# An antibody Fv against a Streptomyces peptidoglycan-binding domain

The surface covered by this binder was made of helices and loops, with exposed leucines and aromatic residues among charged side chains. It belonged to a peptidoglycan-binding domain-containing protein from Streptomyces.

Target: TPTPTPPAADPDGPGTLREGATGPEVTELQERLLRIPDVYRDGSTSGRYDPALTAAVARFQLWYGIRGDETGVYGNDTRLALESRTAPVVD

Starting Fv: VH: EVQLVESGGGLVQPGGSLRLSCAASGYNIDNYDLNWVRQAPGKGLEWVGDINPLLDYINYNQNFKDRFTISRDKSKNTAYLQMNSLRAEDTAVYYCAREPEITRPGPEAEYWGQGTLVTVSS VL: DIQMTQSPSSLSASVGDRVTITCRASESISEFGFDLLNWFQQKPGKAPKLLIYSASKLQSGVPSRFSGSGSGTDFTLTISSLQPEDFATYYCHQILKGVSAFGQGTKVEIK

Here is the predicted structure of the unmutated complex.
């Protein structure tokens, strides 16, 4: 479990999402992962970081060689990589 | 359209150095991992290394890690392979290739350059 | 590093034949329901062309006579009915980051 004090003991960095998280940041993660083929096949935009989302994040990390974050945890490196590949949809 | 063009190959003496360039167009080099792969005449493909330009993760085939350096210049949309202490067995066509489809699954075509020949002549 | 061993190193076949090429990894390359193995085709003087990714998924524009199978350490590329344009060298390629490697190749020749 990450420590909340500066410097953070969270190995994945501040702003990390992980299983159990809820909210619009989780929904954005889900929407982005749905745009990546084969990573989040039966996924949803529920806004809940459930085990299916944990597995999808792990799959994304494996495919794109993300090694700076814990497996299945949406940390800074994973976020940067996913956002880079899924620029916001216009219209 | 996505294109990769290698350059910088040529004839070099053993012990010499060369820097190969891989100029990318049609996509932002930071969005995909890029590989260097070589093929000696009459031989199979040999992975040299890769770079994730966004995160600056760089991996090398252990056979080359002390002589070859991979880098990139974001402003020129170009990756580089610096080769030092060249040996006769480094003679090969050197390719750059954007990630195999497995790293971004789906219909996107994997793109390879035409290759650039490096000849290390004793 | 993971070693990739292909078999056979070469084979001769006729148009219409079914061709099977195998690739063995020195340790498992399957993670999270993915098999991190690609198959490439290369013709003389040309850059390699991706045929199969994730062990069994057909790349866009690749004819359906090509198929891949296997998991873990043992993988197979099959060409169900060999065509004249299929005479080439075939490589398997594992892409687990930090240990990427090609097999030594399998040359498919006209008999």
């Amino acid at each position: 479990t990450p420590t909340p004090t500066p410097p953070a003991a969270d190995p994945d960095g501040p702003g990390t999402l992980r299983e159990g998280a809820t909210g619009p940041e989780v929904t954005e993660l889900q929407e982005r992962l749905l745009r990546i083929p084969d990573v989040y096949r039966d996924g949803s935009t529920s806004g809940r970081y459930d085990p299916a989302l944990t597995a999808a994040v792990a799959r994304f990390q494996l495919w794109y060689g993300i090694r700076g974050d814990e497996t299945g945890v949406y940390g800074n490196d994973t976020r940067l990589a996913l956002e880079s590949r899924t620029a916001p949809v216009v219209d | 359209e996505v294109q990769l063009v290698e350059s910088g190959g040529g004839l070099v003496q053993p012990g010499g150095s060369l820097r190969l360039s891989c100029a990318a167009s049609g996509y932002n080099i930071d969005n995909y991992d890029l590989n260097w792969v070589r093929q000696a005449p009459g031989k199979g493909l040999e992975w040299v290394g890769d770079i994730n330009p966004l995160l600056d993760y760089i991996n090398y085939n252990q056979n080359f890690k002390d002589r070859f350096t991979i880098s990139r210049d974001k402003s020129k949309n170009t990756a580089y392979l610096q080769m030092n202490s060249l040996r006769a067995e480094d003679t090969a066509v050197y390719y750059c290739a954007r990630e195999p489809e497995i790293t971004r699954p789906g219909p996107e075509a994997e793109y390879w350059g035409q290759g650039t020949l490096v000849t290390v002549s004793s | 590093d993971i070693q990739m061993t292909q078999s056979p190193s070469s084979l001769s076949a006729s148009v219409g034949d079914r061709v099977t090429i195998t690739c063995r990894a020195s340790e498992s390359i399957s993670e999270f329901g993915f098999d991190l193995l690609n198959w490439f085709q290369q013709k003389p003087g040309k850059a390699p062309k991706l045929l199969i990714y994730s062990a069994s998924k057909l790349q866009s524009g690749v004819p359906s006579r090509f198929s891949g199978s296997g998991s873990g350490t043992d993988f197979t590329l099959t060409i169900s009915s060999l065509q004249p344009e299929d005479f080439a060298t075939y490589y398997c390629h594992q892409i687990l980051k930090g240990v990427s490697a090609f097999g030594q190749g399998t040359k498919v020749e006209i008999k």

Heavy- and light-chain residues carry the prefixes H: and L:, and target residues carry none. Numbering is sequential along each chain. All structures and binding outcomes were computed, not measured.

## Round 1: H:N31D/L:K57R

H:N31 hydrogen-bonded to S84 and, through backbone, to R85. L:K57 formed a salt bridge with D38, close to the like-charged R41. Predicted affinity showed no real departure from the starting design, which was kept.

H:D31 made no steady contact, L:R57 only grazed D38, and L:K97 left G65. The original contacts were therefore probably dispensable.

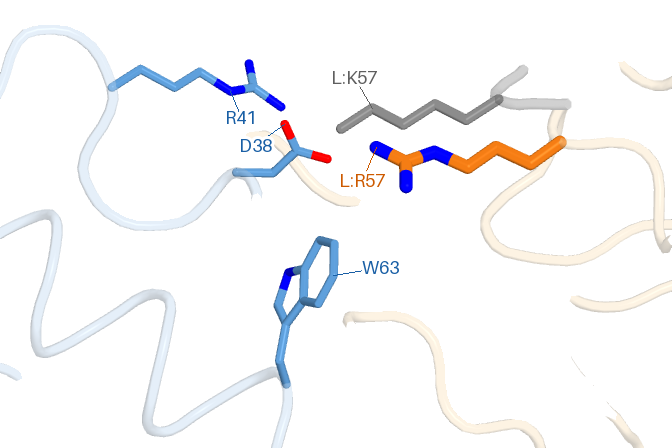
L:K57R beside D38, R41 and W63, with the old side chain gray, the new one orange and target residues blue. In every panel, a dashed line is a polar contact in that particular model; some don't hold up in repeat predictions, and the text doesn't count them.

## Round 2: H:Y57D/L:K57W

H:Y57 lay against G65, I66 and R67, hydrogen-bonding to D77 and the backbone of R67 and G68. L:K57 paired with D38. In this variant, predicted recognition was poorer than in the starting design.

No reliable pose emerged. Aspartate lacks tyrosine's ring and reach and could repel D77, though the tryptophan may also have mattered.

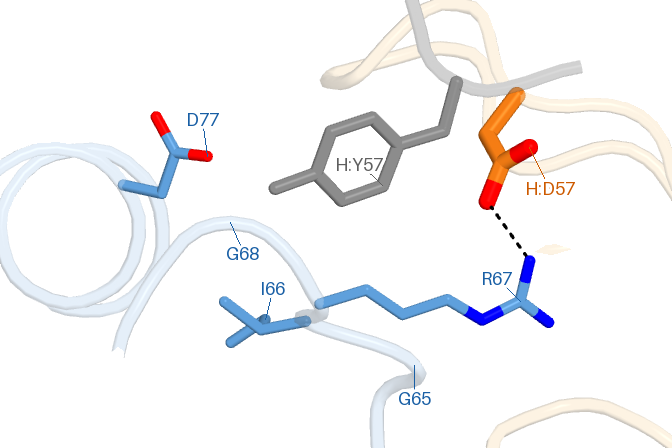
H:Y57D with G65, I66, R67, G68 and D77.

## Round 3: H:L54H/H:I102V

H:L54 packed against L80, while H:I102 brushed W63. In the model, these replacements left the binder far worse at binding.

The pose was uncertain. Polar histidine may have been a poor partner for L80, but its effect could not be separated from the valine's.

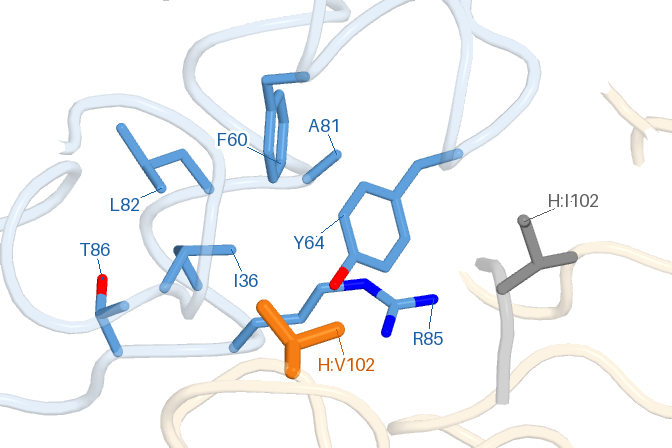
H:I102V laid onto the earlier design's pose, near Y64, A81 and R85.

## Round 4: H:L54N/H:Y57Q

H:L54 covered L80, and H:Y57 linked the G65–G68 loop to D77. Predicted affinity declined steeply from the starting design.

The variant could not be placed confidently. Both amides offered less nonpolar surface, which plausibly weakened packing.

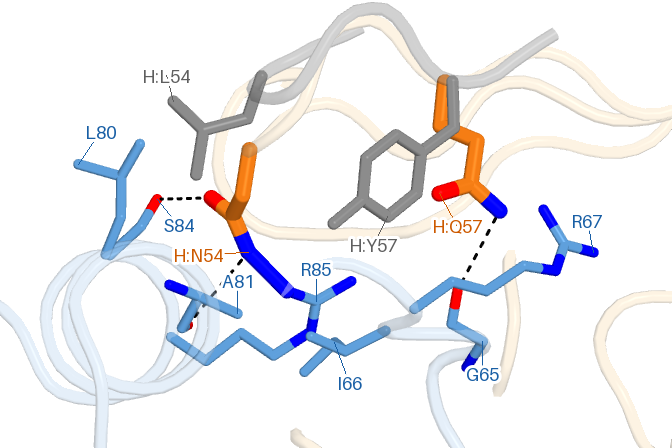
H:L54N/H:Y57Q with G65, I66, R67 and L80.

## Round 5: H:Y57M/H:R104M

H:Y57 both packed and hydrogen-bonded at the loop, whereas H:R104 only skimmed Y64 and R85. Modelled recognition was poorer than in the starting design.

Again the pose was unresolved. Methionine has neither ring nor hydroxyl, so hydrophobicity alone may not have sufficed at H:57.

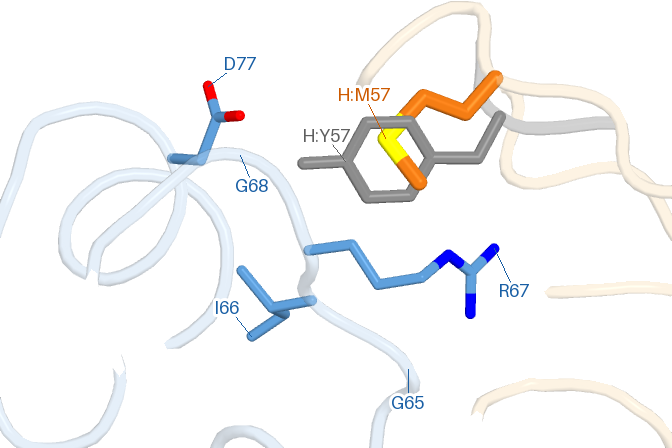
H:Y57M with the G65–G68 loop and D77.

## Round 6: H:L54W/H:G106S

H:L54 rested on L80, and H:G106 had no steady target contact. The pair appeared in the model to weaken binding, so the starting design remained the best so far.

No dependable pose was found. Taken with histidine and asparagine, tryptophan suggested that leucine's size and shape suited H:54, although losing glycine could also have constrained CDR-H3.

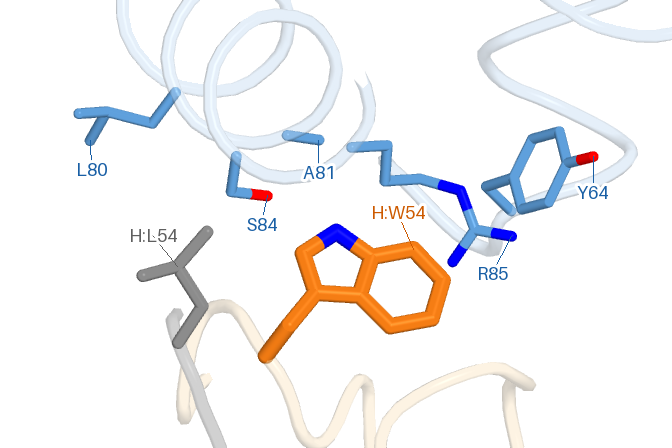
H:L54W near L80, A81, S84 and R85.

## Round 7: H:N52Y/L:K97G

H:N52 hardly reached Y64, and L:K97 packed against G65. Predicted affinity improved greatly, and both replacements were carried forward in the new best design so far.

The pose shifted. H:Y52 hydrogen-bonded to R85, while L:G97 only grazed R67. H:D50 gained a salt bridge with R67 and H:L55 met I66, but H:N59 lost its hydrogen bond to R67 and L:F32 left L62. Tyrosine's reach and the room freed by glycine may both have helped the binder settle.

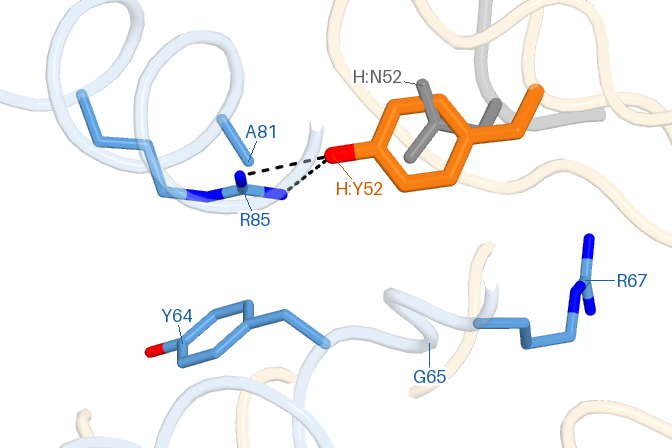
H:N52Y with Y64, G65, R67, A81 and R85.

## Round 8: H:N31L/L:F32R

H:N31 now made a backbone hydrogen bond to R85, and L:F32 lay on A55, A58 and T71. Predicted recognition was poorer than in the best design so far.

H:L31 preserved the backbone bond, but L:R32 packed only on T71, and H:I102 lost its packing on W63. A charged side chain probably suited the alanine-rich patch poorly.

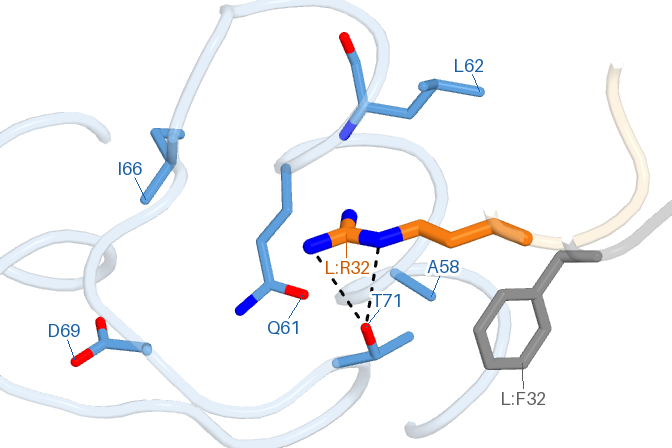
L:F32R near A58, L62 and T71, with the old binder laid onto the new pose.

## Round 9: H:N31S/L:F32N

The same residues were replaced, H:N31 at R85 and L:F32 at A55, A58 and T71. In the model, the variant bound less well than the round 7 design.

H:S31 just touched S84, L:N32 lay against R59 and L62, and the H:D50–R67 salt bridge disappeared. A polar residue at L:32 again seemed unsuitable, though the serine may have contributed.

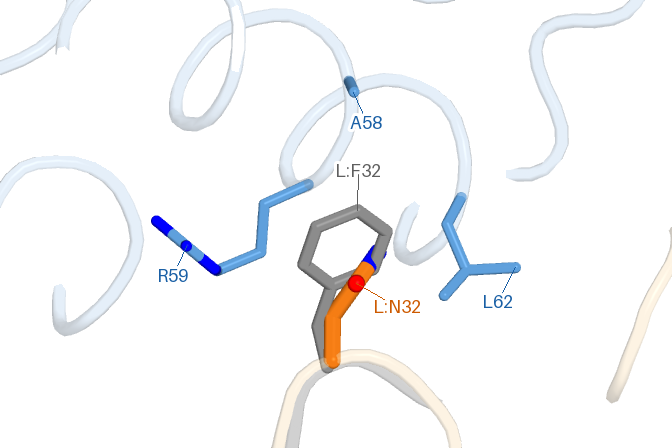
L:F32N with A58, R59 and L62, with the old binder laid onto the new pose.

## Round 10: H:Y52F/H:Y57F

H:Y52 hydrogen-bonded to R85. H:Y57 packed on I66, R67 and D77, bonding to D77 and the loop backbone. Predicted affinity fell sharply from the best design so far.

No trustworthy pose remained. Since only the hydroxyls were removed, at least one of them was probably important.

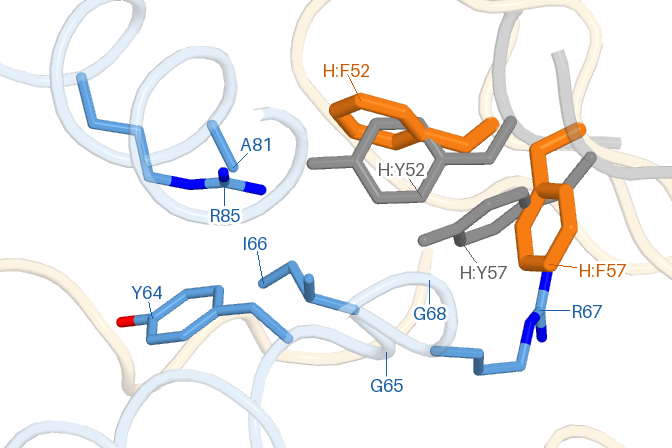
H:Y52F/H:Y57F laid onto the earlier design's pose, with the G65–G68 loop and R85.

## Round 11: H:Y52V/H:N59D

H:Y52 bonded to R85, while H:N59 made only slight contact with R67. Modelled recognition was far poorer than in the best design so far.

H:V52 made no steady contact. H:D59 formed a salt bridge with R67 and H:I102 met Y64, but H:D50 lost R67 and H:L55 lost I66. Valine was presumably unable to replace tyrosine's reach and hydroxyl, while the new salt bridge merely replaced another.

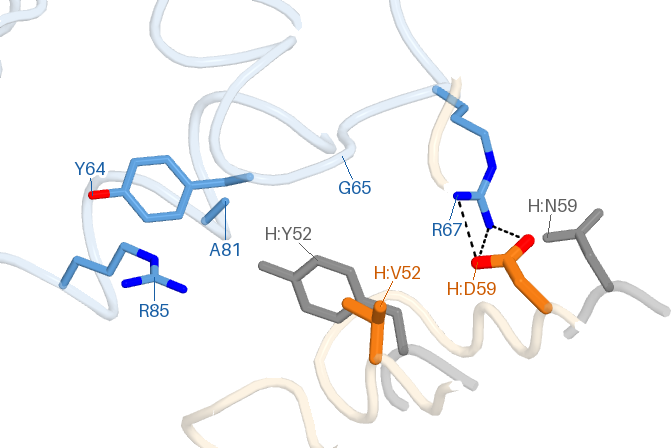
H:Y52V/H:N59D with Y64, G65, R67 and R85.

## Round 12: H:Y52K/L:G98F

H:Y52 engaged R85, and L:G98 lightly touched R67. These replacements left the binder much weaker in the model.

The pose moved, with H:K52 skimming Y64 and G65, and L:F98 covering G65, I66 and R67. H:D33 and H:E99 formed salt bridges with R85, and H:R104 made a backbone hydrogen bond to Y64. However, the H:D50–R67, H:L55–I66 and H:I102–W63 contacts vanished. The new contacts apparently could not offset losing the tyrosine and the earlier fit.

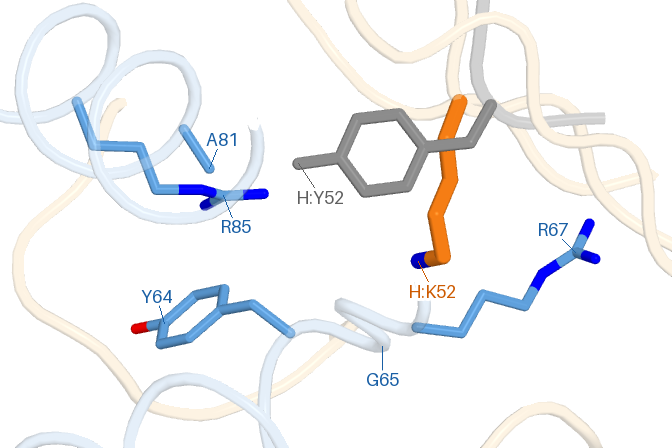
H:Y52K with Y64, G65, R67 and R85.

## Round 13: H:I102Y/L:F34D

H:I102 packed on W63, and L:F34 on R59 and L62. Predicted affinity was essentially unchanged, and the round 7 design was retained.

H:Y102 only brushed P37 and Y64. L:D34 still packed on R59 and formed salt bridges with it and R41, while H:E99 gained packing on Y64 and a salt bridge with R85. Charge pairing may have balanced the lost hydrophobic contact.

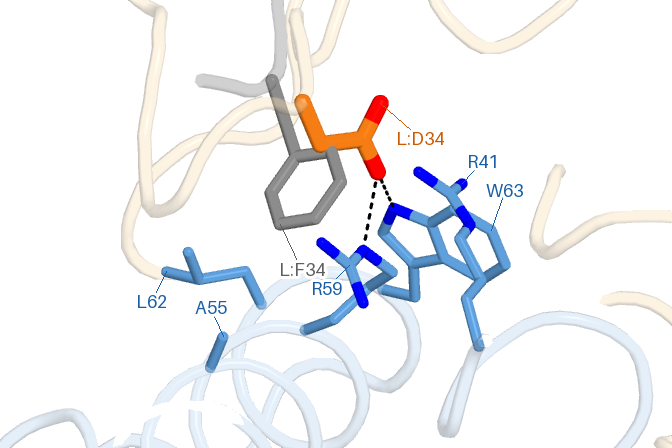
L:F34D with R41, R59, L62 and W63.

## Round 14: H:D33Y/L:F32L

H:D33 formed a salt bridge with R67, and L:F32 covered A55, A58 and T71. Predicted recognition improved, making this the best design so far, and both replacements were kept.

In a shifted pose, H:Y33 packed on G65 and hydrogen-bonded to its backbone and to R67. L:L32 rested on A58 and L62. H:N59 regained its bond to R67 and L:K57 moved away from R41, while the H:D50–R67 and H:I102–W63 contacts were lost. Tyrosine plausibly suited the exposed loop and leucine the nonpolar helix face, but neither was tested alone.

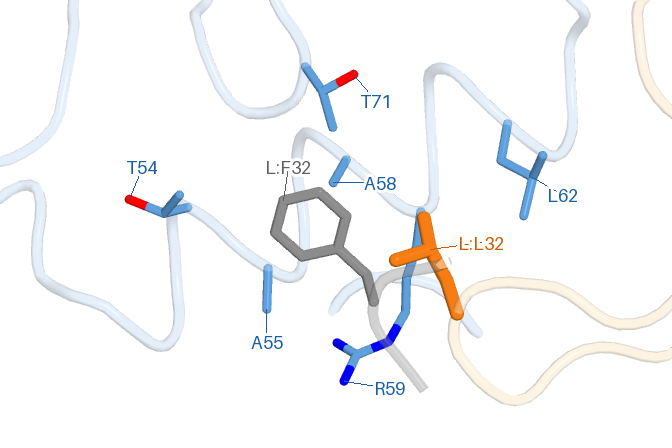
L:F32L with A55, A58, R59, L62 and T71.

## Round 15: L:E31D/L:F34M

L:E31 lay against L62, and L:F34 against R59 and W63. In the model, this variant bound far worse than the round 14 design.

L:D31 kept L62, but L:M34 held only W63. H:Y52 lost its bond to R85 and packed on I66, while H:N31 bonded to S84 and H:E101 met Y64. Losing the contacts with both arginines may have mattered, although the local changes did not clearly explain so large a drop.

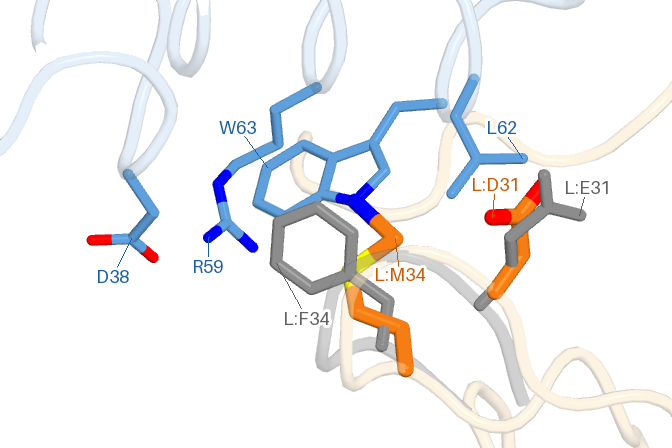
L:E31D/L:F34M with D38, R59, L62 and W63.

## The final design

The best design overall came from round 14 and carried H:D33Y/H:N52Y/L:F32L/L:K97G. Its predicted binding was far better than that of the start, with moderate confidence in the interface.

Final Fv: VH: EVQLVESGGGLVQPGGSLRLSCAASGYNIDNYYLNWVRQAPGKGLEWVGDIYPLLDYINYNQNFKDRFTISRDKSKNTAYLQMNSLRAEDTAVYYCAREPEITRPGPEAEYWGQGTLVTVSS VL: DIQMTQSPSSLSASVGDRVTITCRASESISELGFDLLNWFQQKPGKAPKLLIYSASKLQSGVPSRFSGSGSGTDFTLTISSLQPEDFATYYCHQILGGVSAFGQGTKVEIK

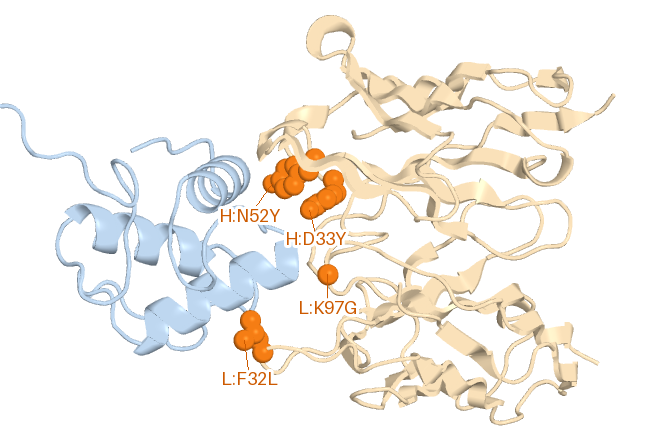
The final complex, with the target pale blue, the binder pale orange and side chains differing from the start as orange spheres.

## What this target wants

The predictions favored tyrosines at the polar center of the site: H:Y57 at the loop backbone and D77, H:Y33 at G65 and R67, and H:Y52 at R85. H:N59 and H:E99 added polar contacts to R67 and R85, respectively.

Around them, the models favored nonpolar packing, with H:L54 and H:L55 on L80, L:L32 and L:L36 on L62, and H:P105 on W63. At L:34, phenylalanine and aspartate, which both engaged R59, appeared workable. Glycine at L:97 accompanied the largest predicted gain.

The predictions argued against replacing H:Y52, H:L54 or H:Y57, against polar residues at L:32, and against the pair L:E31D/L:F34M. Extra salt bridges did not reliably improve modelled binding. Because every replacement had a partner, these preferences remained inferences.